Designing a minibinder against a Pyxidicoccus response regulator

The target is a response regulator from Pyxidicoccus, or possibly one domain of it. The site is a largely hydrophobic patch formed by a helical stretch and a neighbouring strand, and the binder is an 84-residue helical miniprotein.

Target sequence: MDRILIVDDEVQVCRSLGRLFRREGFAVETAEGGPEALLVLDTFRPDVVLTDFRMPRMNGAQLLAEVRRRLPRTLRIILSGYSDLVSVMAPLQDGEISRFICKPWDNDTLAPAIRAMLTPSDARAARKASTPTGERS

Starting binder: PSEEEEEREELKVRIRRLVIRVVKRFKKKGTPKLRRIFDRVIDVLNDRNEDEEEEKEKLEELEEELEEEEEEEEFEEEEEEESQ

This is the structural model for those sequences.
Amino acid sequence: MDRILIVDDEVQVCRSLGRLFRREGFAVETAEGGPEALLVLDTFRPDVVLTDFRMPRMNGAQLLAEVRRRLPRTLRIILSGYSDLVSVMAPLQDGEISRFICKPWDNDTLAPAIRAMLTPSDARAARKASTPTGERS
Amino acid sequence: PSEEEEEREELKVRIRRLVIRVVKRFKKKGTPKLRRIFDRVIDVLNDRNEDEEEEKEKLEELEEELEEEEEEEEFEEEEEEESQ
């Protein structure tokens, strides 16, 4: 069962995304901020973190940098408004952030798209995106 | 750095400049054409390390389309001033 941590300081967003991903068969945890999300990482160990960018105390890019340090194989996704792309484009190009998805999302396509990124049949493409150097045989 | 590394870094900078231009235009007046350009720029950013030549071609197309959109906005602004 794929595991997702959803992070957004708006409770209603966490609830909506939580229902959406649970219907798609994900194990779901939510957090209302960056510091809270980091606590969840100790026990949940997600396959993907989906976070908003603009949050009090710790923004989504700061959160995902710490996720990368703790869980380097975890998929790290920003789900945010169009203007936030300027703030995250450099870490997106450098691999600190795996993907940017612009709000509003499509309820029918969001979870299937994220599951496809996690599927072993796509491991070749995901390996290229997440691996800093080639593996030796 | 190698010539290949320099070309890749230059492409990254070019993409970032395009992002800044698109976001600025979208804040000023978001049109359906500009929204489609924006979505395609996101796709380029998300699909890093695919094929540099293909990425470069996509970038050139997007830069051209954005320039056309900027020119159309200038004409519309002039017409609005004259009609008022």

The binder's first helix lies along target residues Tyr82 to Gln93, and its second reaches across to Arg99 and Phe100. Throughout, residues numbered 82 and above are the target's, and lower numbers are the binder's. Every structure and binding outcome here is computed, not measured. Each variant is built from, and compared with, the best design so far, called the template.

Arg16, in the first helix, rests against the target's Met89, Ala90 and Gln93 and hydrogen-bonds to Gln93. What is the impact of changing arginine 16 to tyrosine?

Result: Predicted binding strength decreases sharply. Tyrosine touches only Met89, and the binder's Lys12, Ile20 and Val23 each lose a contact too. A rigid ring probably cannot follow the surface as arginine's flexible chain does.

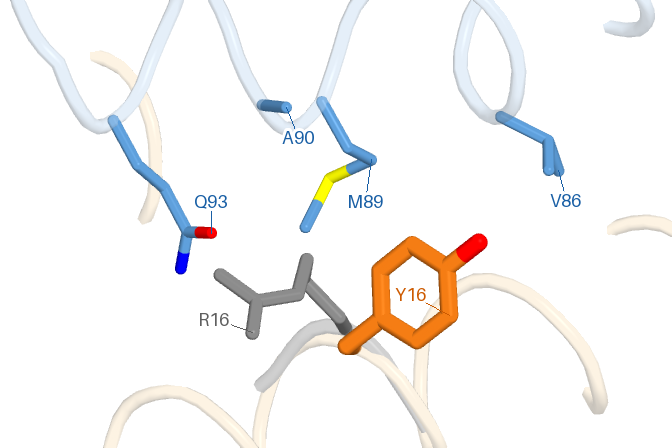
Arginine 16 to tyrosine near the target's Met89, Ala90 and Gln93, with the old side chain gray, the new one orange and target residues blue. Throughout, dashed lines are the polar contacts of just the one model drawn; the text follows the consensus of the predictions, so the two can differ.

One turn away, Lys12 lies against Gln93 and makes a backbone hydrogen bond with it. If we change lysine 12 to leucine, is the binder stronger or weaker?

Result: Weaker, by prediction. Leucine only grazes Gln93, Arg16 loses its hold on that residue, and Ile20 leaves Met89. This polar edge seems to favor a long side chain with a polar tip.

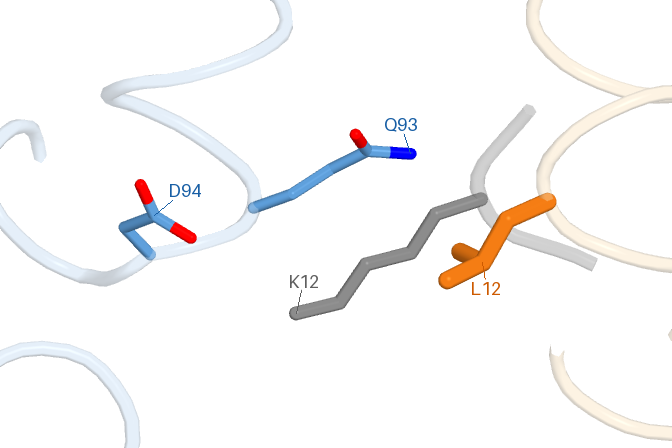
Lysine 12 to leucine, with the target's Gln93 and Asp94.

Farther along the helix, Phe26 leans on the target's Tyr82. So if I change phenylalanine 26 to lysine, does binding go down?

Result: No, it is predicted to go up, and this variant becomes the template. Lysine still lies against Tyr82, and Lys12 gains a salt bridge to Asp94. Shedding the ring may let the helix settle better, though the local contacts do not show why.

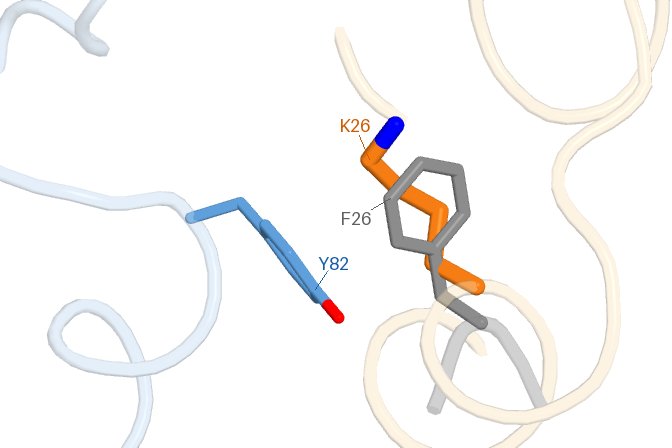
Phenylalanine 26 to lysine beside the target's Tyr82.

In this template's second helix, Phe38 touches Tyr82, Leu85 and Cys102, while Leu45 touches Leu85, Met89, Leu92 and Gln93. After changing phenylalanine 38 to leucine and leucine 45 to phenylalanine, how well does the binder bind?

Result: Probably far less well, the prediction says. Both positions lose Leu85, position 38 also loses Cys102, and the Lys12 salt bridge and Arg16's contact with Ala90 disappear. This variant alone cannot divide the blame.

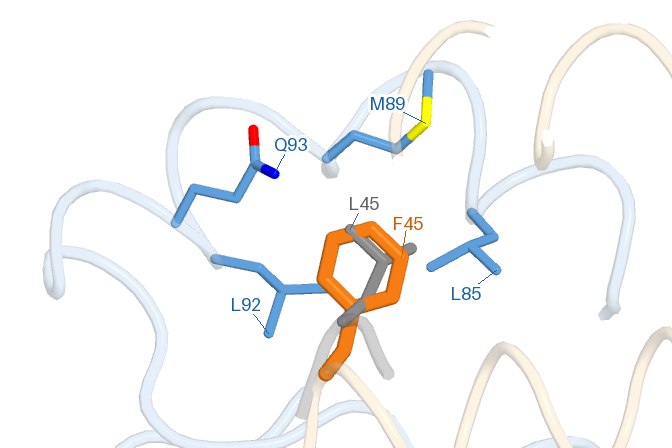
Leucine 45 to phenylalanine among the target's Leu85, Met89, Leu92 and Gln93.

Asn46 rests on Arg99 and hydrogen-bonds to the backbone of Phe100, while Phe38 has its Tyr82, Leu85 and Cys102 contacts. What is the impact of changing phenylalanine 38 to asparagine and asparagine 46 to aspartate?

Result: Computed binding strength falls steeply. Asn38 hydrogen-bonds to Tyr82 but gives up Leu85 and Cys102, and Lys26 and Lys27 leave Tyr82. Asp46 stays on Arg99 without the backbone bond, perhaps because aspartate lacks the amide's hydrogen donor. Either edit could be costly.

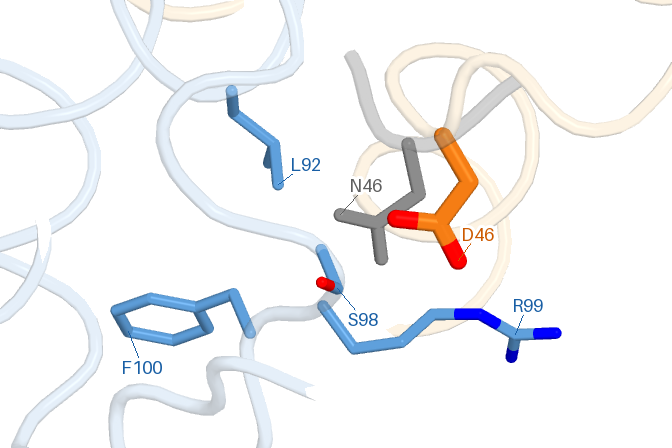
Asparagine 46 to aspartate, with the target's Leu92, Arg99 and Phe100.

Lys27 lies against Tyr82, and Leu45 sits among Leu85, Met89, Leu92 and Gln93. If we change lysine 27 to glycine and leucine 45 to tyrosine, is the binder stronger or weaker?

Result: Much weaker in the model, which finds no reliable bound arrangement. Glycine may loosen the helix and tyrosine may crowd a hydrophobic spot, but there are no trustworthy contacts to check.

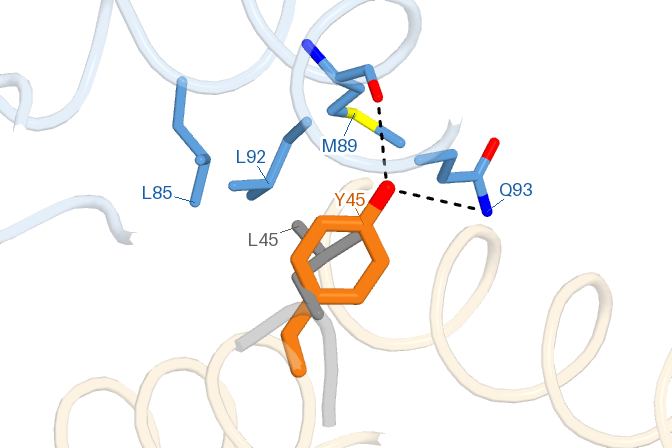
Leucine 45 to tyrosine, with the target's Leu85, Met89, Leu92 and Gln93.

Lys26 and Phe38 share Tyr82, and Phe38 also reaches Leu85 and Cys102. So if I change lysine 26 to leucine and phenylalanine 38 to leucine, does binding go down?

Result: No, predicted binding holds steady, and the template stays. Leu26 touches Tyr82 and adds a backbone hydrogen bond with it. Leu38 keeps only Tyr82, while Ile42 picks up Leu85 and Leu45 loses Met89. Gains may offset losses, but neither the charge at 26 nor the ring at 38 looks indispensable.

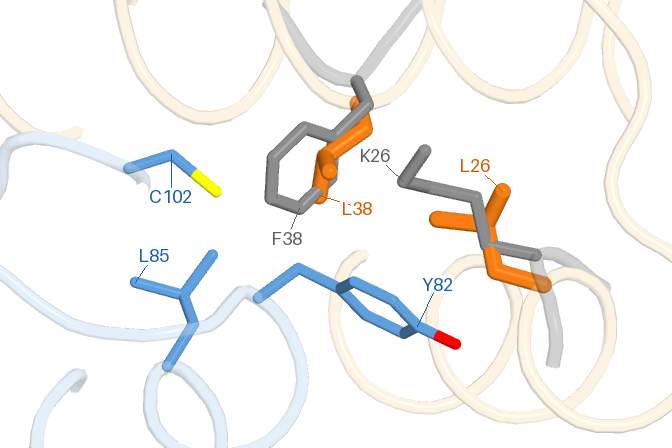
Lysine 26 to leucine and phenylalanine 38 to leucine, near the target's Tyr82, Leu85 and Cys102.

Return to Leu45 and its partners Leu85, Met89, Leu92 and Gln93. After changing only leucine 45 to phenylalanine, how well does the binder bind?

Result: It is expected to bind far less well. The ring keeps the other partners but loses Leu85, and Arg16 again loses Ala90. This edit is enough to account for the earlier drop when it accompanied Leu38. The space probably fits leucine's branched shape better than a flat ring.

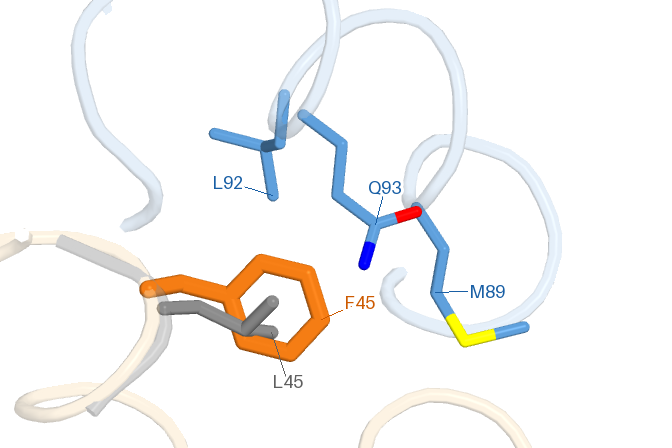
Leucine 45 to phenylalanine near the target's Met89, Leu92 and Gln93, with the old binder overlaid on the new pose.

Asn46 touches Arg99 and bonds to the Phe100 backbone. What is the impact of changing asparagine 46 to glutamine?

Result: Modelled binding strength is essentially unaffected, so the template stays. Glutamine keeps both interactions, presumably because it carries the same amide. Ile42 gains Leu85, and the Lys12 salt bridge is lost.

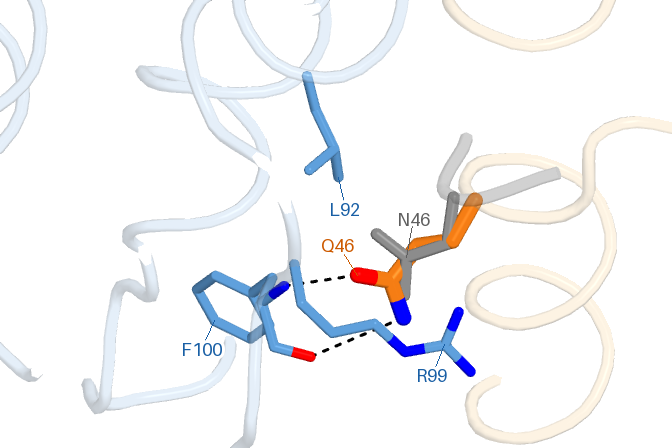
Asparagine 46 to glutamine, with the target's Leu92, Arg99 and Phe100.

Lys26 touches Tyr82, and Ile42, in the second helix, touches Phe100. If we change lysine 26 to tyrosine and isoleucine 42 to tryptophan, is the binder stronger or weaker?

Result: Far weaker, by prediction, with no dependable placement on the target. Tryptophan may be too large to fit beside Phe100, though the restored ring at 26 could contribute.

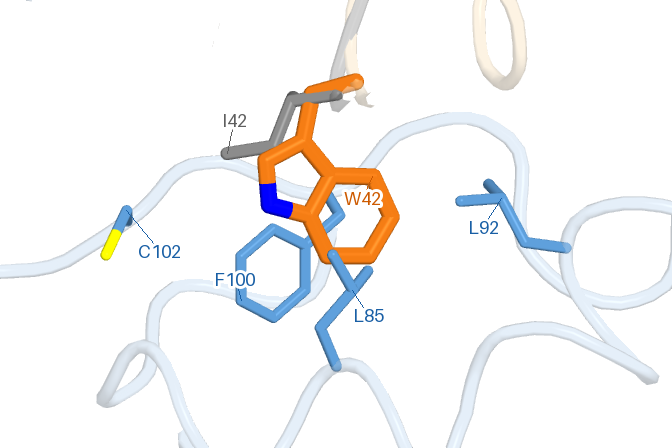
Isoleucine 42 to tryptophan, overlaid on the earlier design's pose, near the target's Leu85, Leu92, Phe100 and Cys102.

Ile42 meets the side of Phe100, and Asn46 bonds to its backbone while touching Arg99. So if I change isoleucine 42 to leucine and asparagine 46 to glutamine, does binding go down?

Result: No, computed binding goes up, and both edits enter the template. Leu42 spans Leu85 and Phe100, Gln46 keeps the amide's contacts, and the binder's Asp47 gains a salt bridge to Arg99. The gain comes despite losing the Lys12 salt bridge and Leu45's contact with Leu92. Since glutamine alone changes little, leucine's different branching probably helps, by itself or in partnership with it.

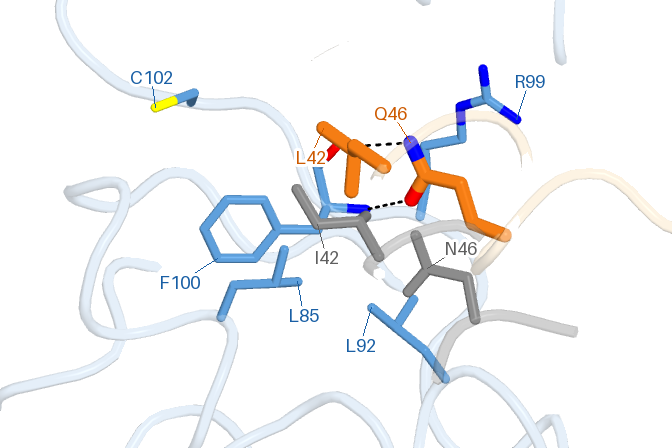
Isoleucine 42 to leucine and asparagine 46 to glutamine, near the target's Leu85, Arg99 and Phe100.

Now Leu42 touches Leu85 and Phe100, and Leu45 touches Leu85, Met89 and Gln93. After changing leucine 42 to phenylalanine and leucine 45 to serine, how well does the binder bind?

Result: Probably far less well, as the prediction yields no convincing complex. The ring may crowd one spot while small, polar serine leaves the other unfilled.

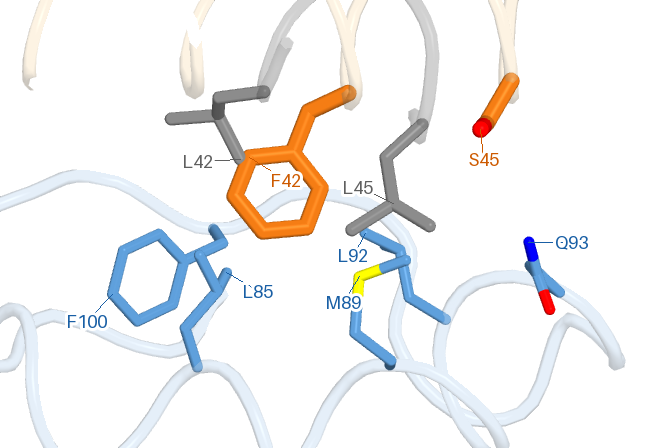
Leucine 42 to phenylalanine and leucine 45 to serine, near the target's Leu85, Met89 and Phe100.

Back in the first helix, Val23 nestles among Tyr82, Ser83 and Val86. What is the impact of changing valine 23 to alanine?

Result: Predicted binding strength decreases greatly. Alanine just brushes Tyr82, Lys26 loses that residue, and Arg16 loses Ala90. The Lys12 salt bridge returns but does not compensate. Valine's two methyl groups likely fill a hollow that alanine leaves open.

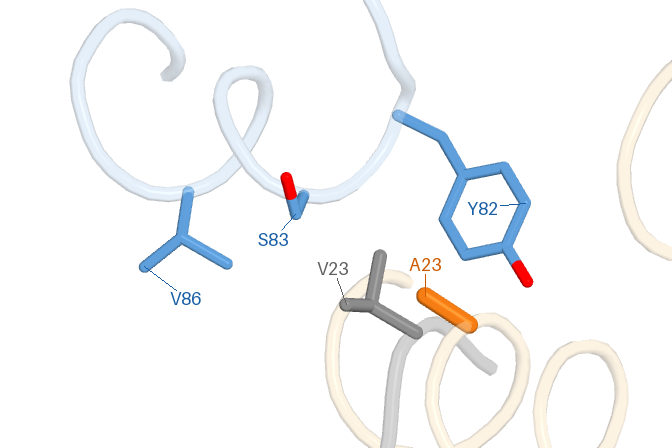
Valine 23 to alanine, with the target's Tyr82, Ser83 and Val86.

Ser2, near the start of the binder, and Glu69, in its third helix, make no consistent contact with the target. If we change serine 2 to threonine and glutamate 69 to tyrosine, is the binder stronger or weaker?

Result: Neither; it is predicted to be comparable, and the template stays. The new residues do not engage the target either, which likely explains the indifference.

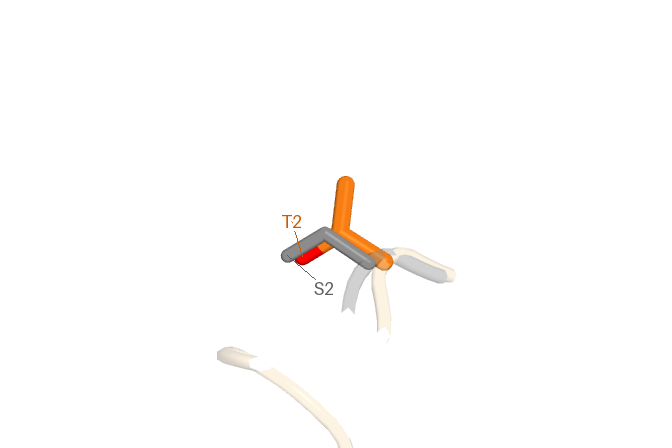
Serine 2 to threonine, with no target residue near enough to show.

Lys12 and Arg16 both hydrogen-bond with Gln93, and Arg16 also covers Met89 and Ala90. So if I change lysine 12 to arginine and arginine 16 to tyrosine, does binding go down?

Result: Yes, modelled binding drops. Arg12 forms a salt bridge with Asp94, Tyr16 this time touches Met89, Ala90 and Gln93, and Leu45 and Gln46 gain contacts. Yet neither edited position hydrogen-bonds with Gln93 any longer. That loss, common to both Tyr16 variants, may matter more than how well the ring packs.

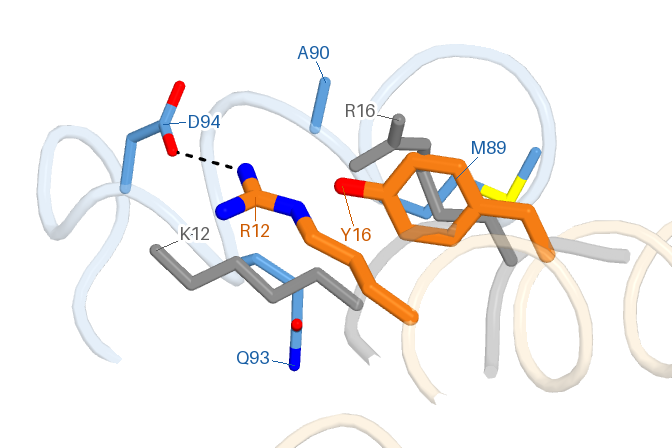
Lysine 12 to arginine and arginine 16 to tyrosine, with the target's Met89, Ala90, Gln93 and Asp94.

Val19 touches Leu85 and Met89 from the first helix, and Leu42 touches Leu85 and Phe100 from the second. After changing valine 19 to tryptophan and leucine 42 to phenylalanine, how well does the binder bind?

Result: It is expected to bind far less well, and no credible docked structure emerges. Two added rings around Leu85 probably overfill the interface, though their effects cannot be separated.

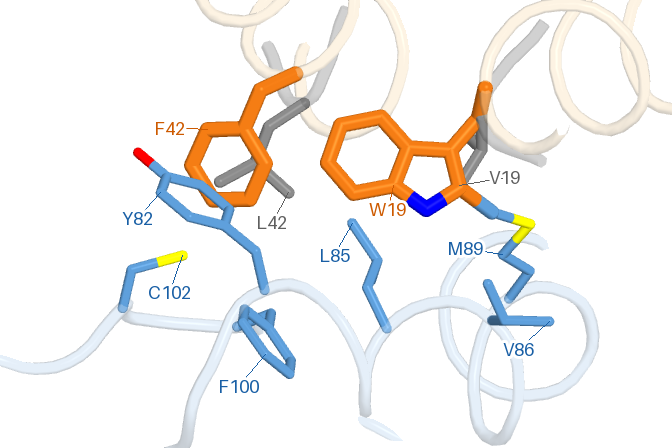
Valine 19 to tryptophan and leucine 42 to phenylalanine, near the target's Leu85, Met89 and Phe100.

Lys12 touches and hydrogen-bonds with Gln93, while Lys26 lies on Tyr82. What is the impact of changing lysine 12 to leucine and lysine 26 to isoleucine?

Result: Computed binding strength decreases. Both residues still touch their partners, but the hydrogen bond at 12 is gone, the binder shifts, and Leu45 loses Met89. Leu12 is the likelier cause, given its earlier effect alone.

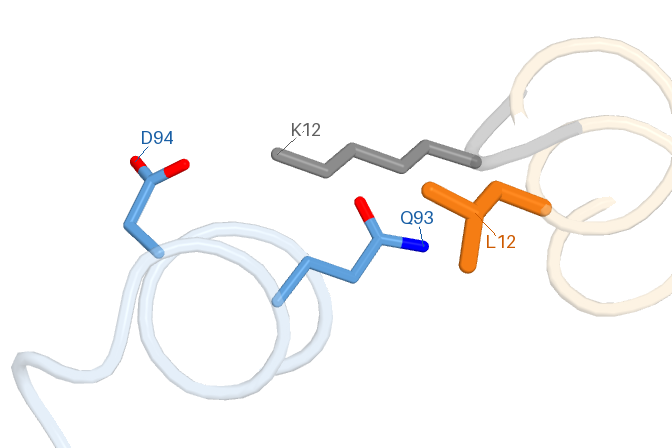
Lysine 12 to leucine beside the target's Gln93 and Asp94.

Ile20 rests on Met89, and Lys26 on Tyr82. If we change isoleucine 20 to leucine and lysine 26 to leucine, is the binder stronger or weaker?

Result: Neither, by prediction, so the template stays. Leu20 keeps Met89 and adds Val86, while Leu26 keeps Tyr82. Both positions seem able to accept leucine.

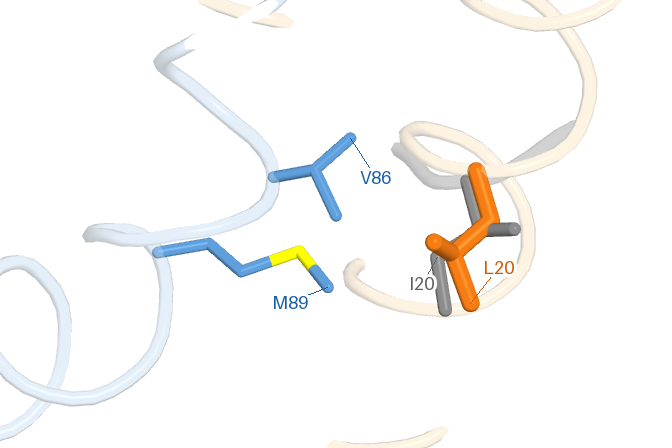
Isoleucine 20 to leucine, with the target's Val86 and Met89.

The best design overall carries three edits: phenylalanine 26 to lysine, isoleucine 42 to leucine and asparagine 46 to glutamine. It is predicted to bind far better than the starting binder, and its interface is modelled with confidence.

Final binder: PSEEEEEREELKVRIRRLVIRVVKRKKKKGTPKLRRIFDRVLDVLQDRNEDEEEEKEKLEELEEELEEEEEEEEFEEEEEEESQ

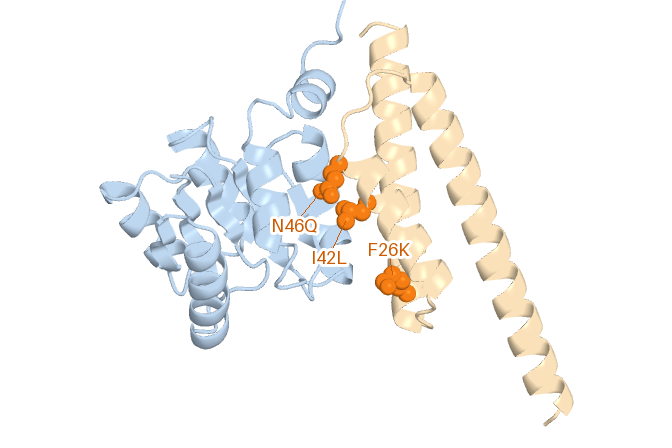
The final complex, with the target pale blue, the binder pale orange and the side chains that differ from the start as orange spheres.

What does this target want from a binder? The predictions favor modest, branched hydrophobic side chains at the centre: valine at 23 against Tyr82, Ser83 and Val86, and leucines at 42 and 45 around Leu85, Met89 and Phe100. Val19 and Phe38 complete this core, although leucine at 38 is tolerated alongside Leu26. Position 20 accepts isoleucine or leucine, and position 26 accepts lysine or leucine, joining Lys27 against Tyr82.

At the edges, the predictions favor hydrogen bonds: Lys12 and Arg16 with Gln93, and an amide at 46 with the Phe100 backbone, next to Asp47's salt bridge with Arg99. A salt bridge to Asp94 does not reliably signal improvement. The predictions argue against shrinking Val23, putting leucine at 12, or placing rings at 16 or 45. Rings at 19 and 42 also look risky, although they appear only alongside other edits.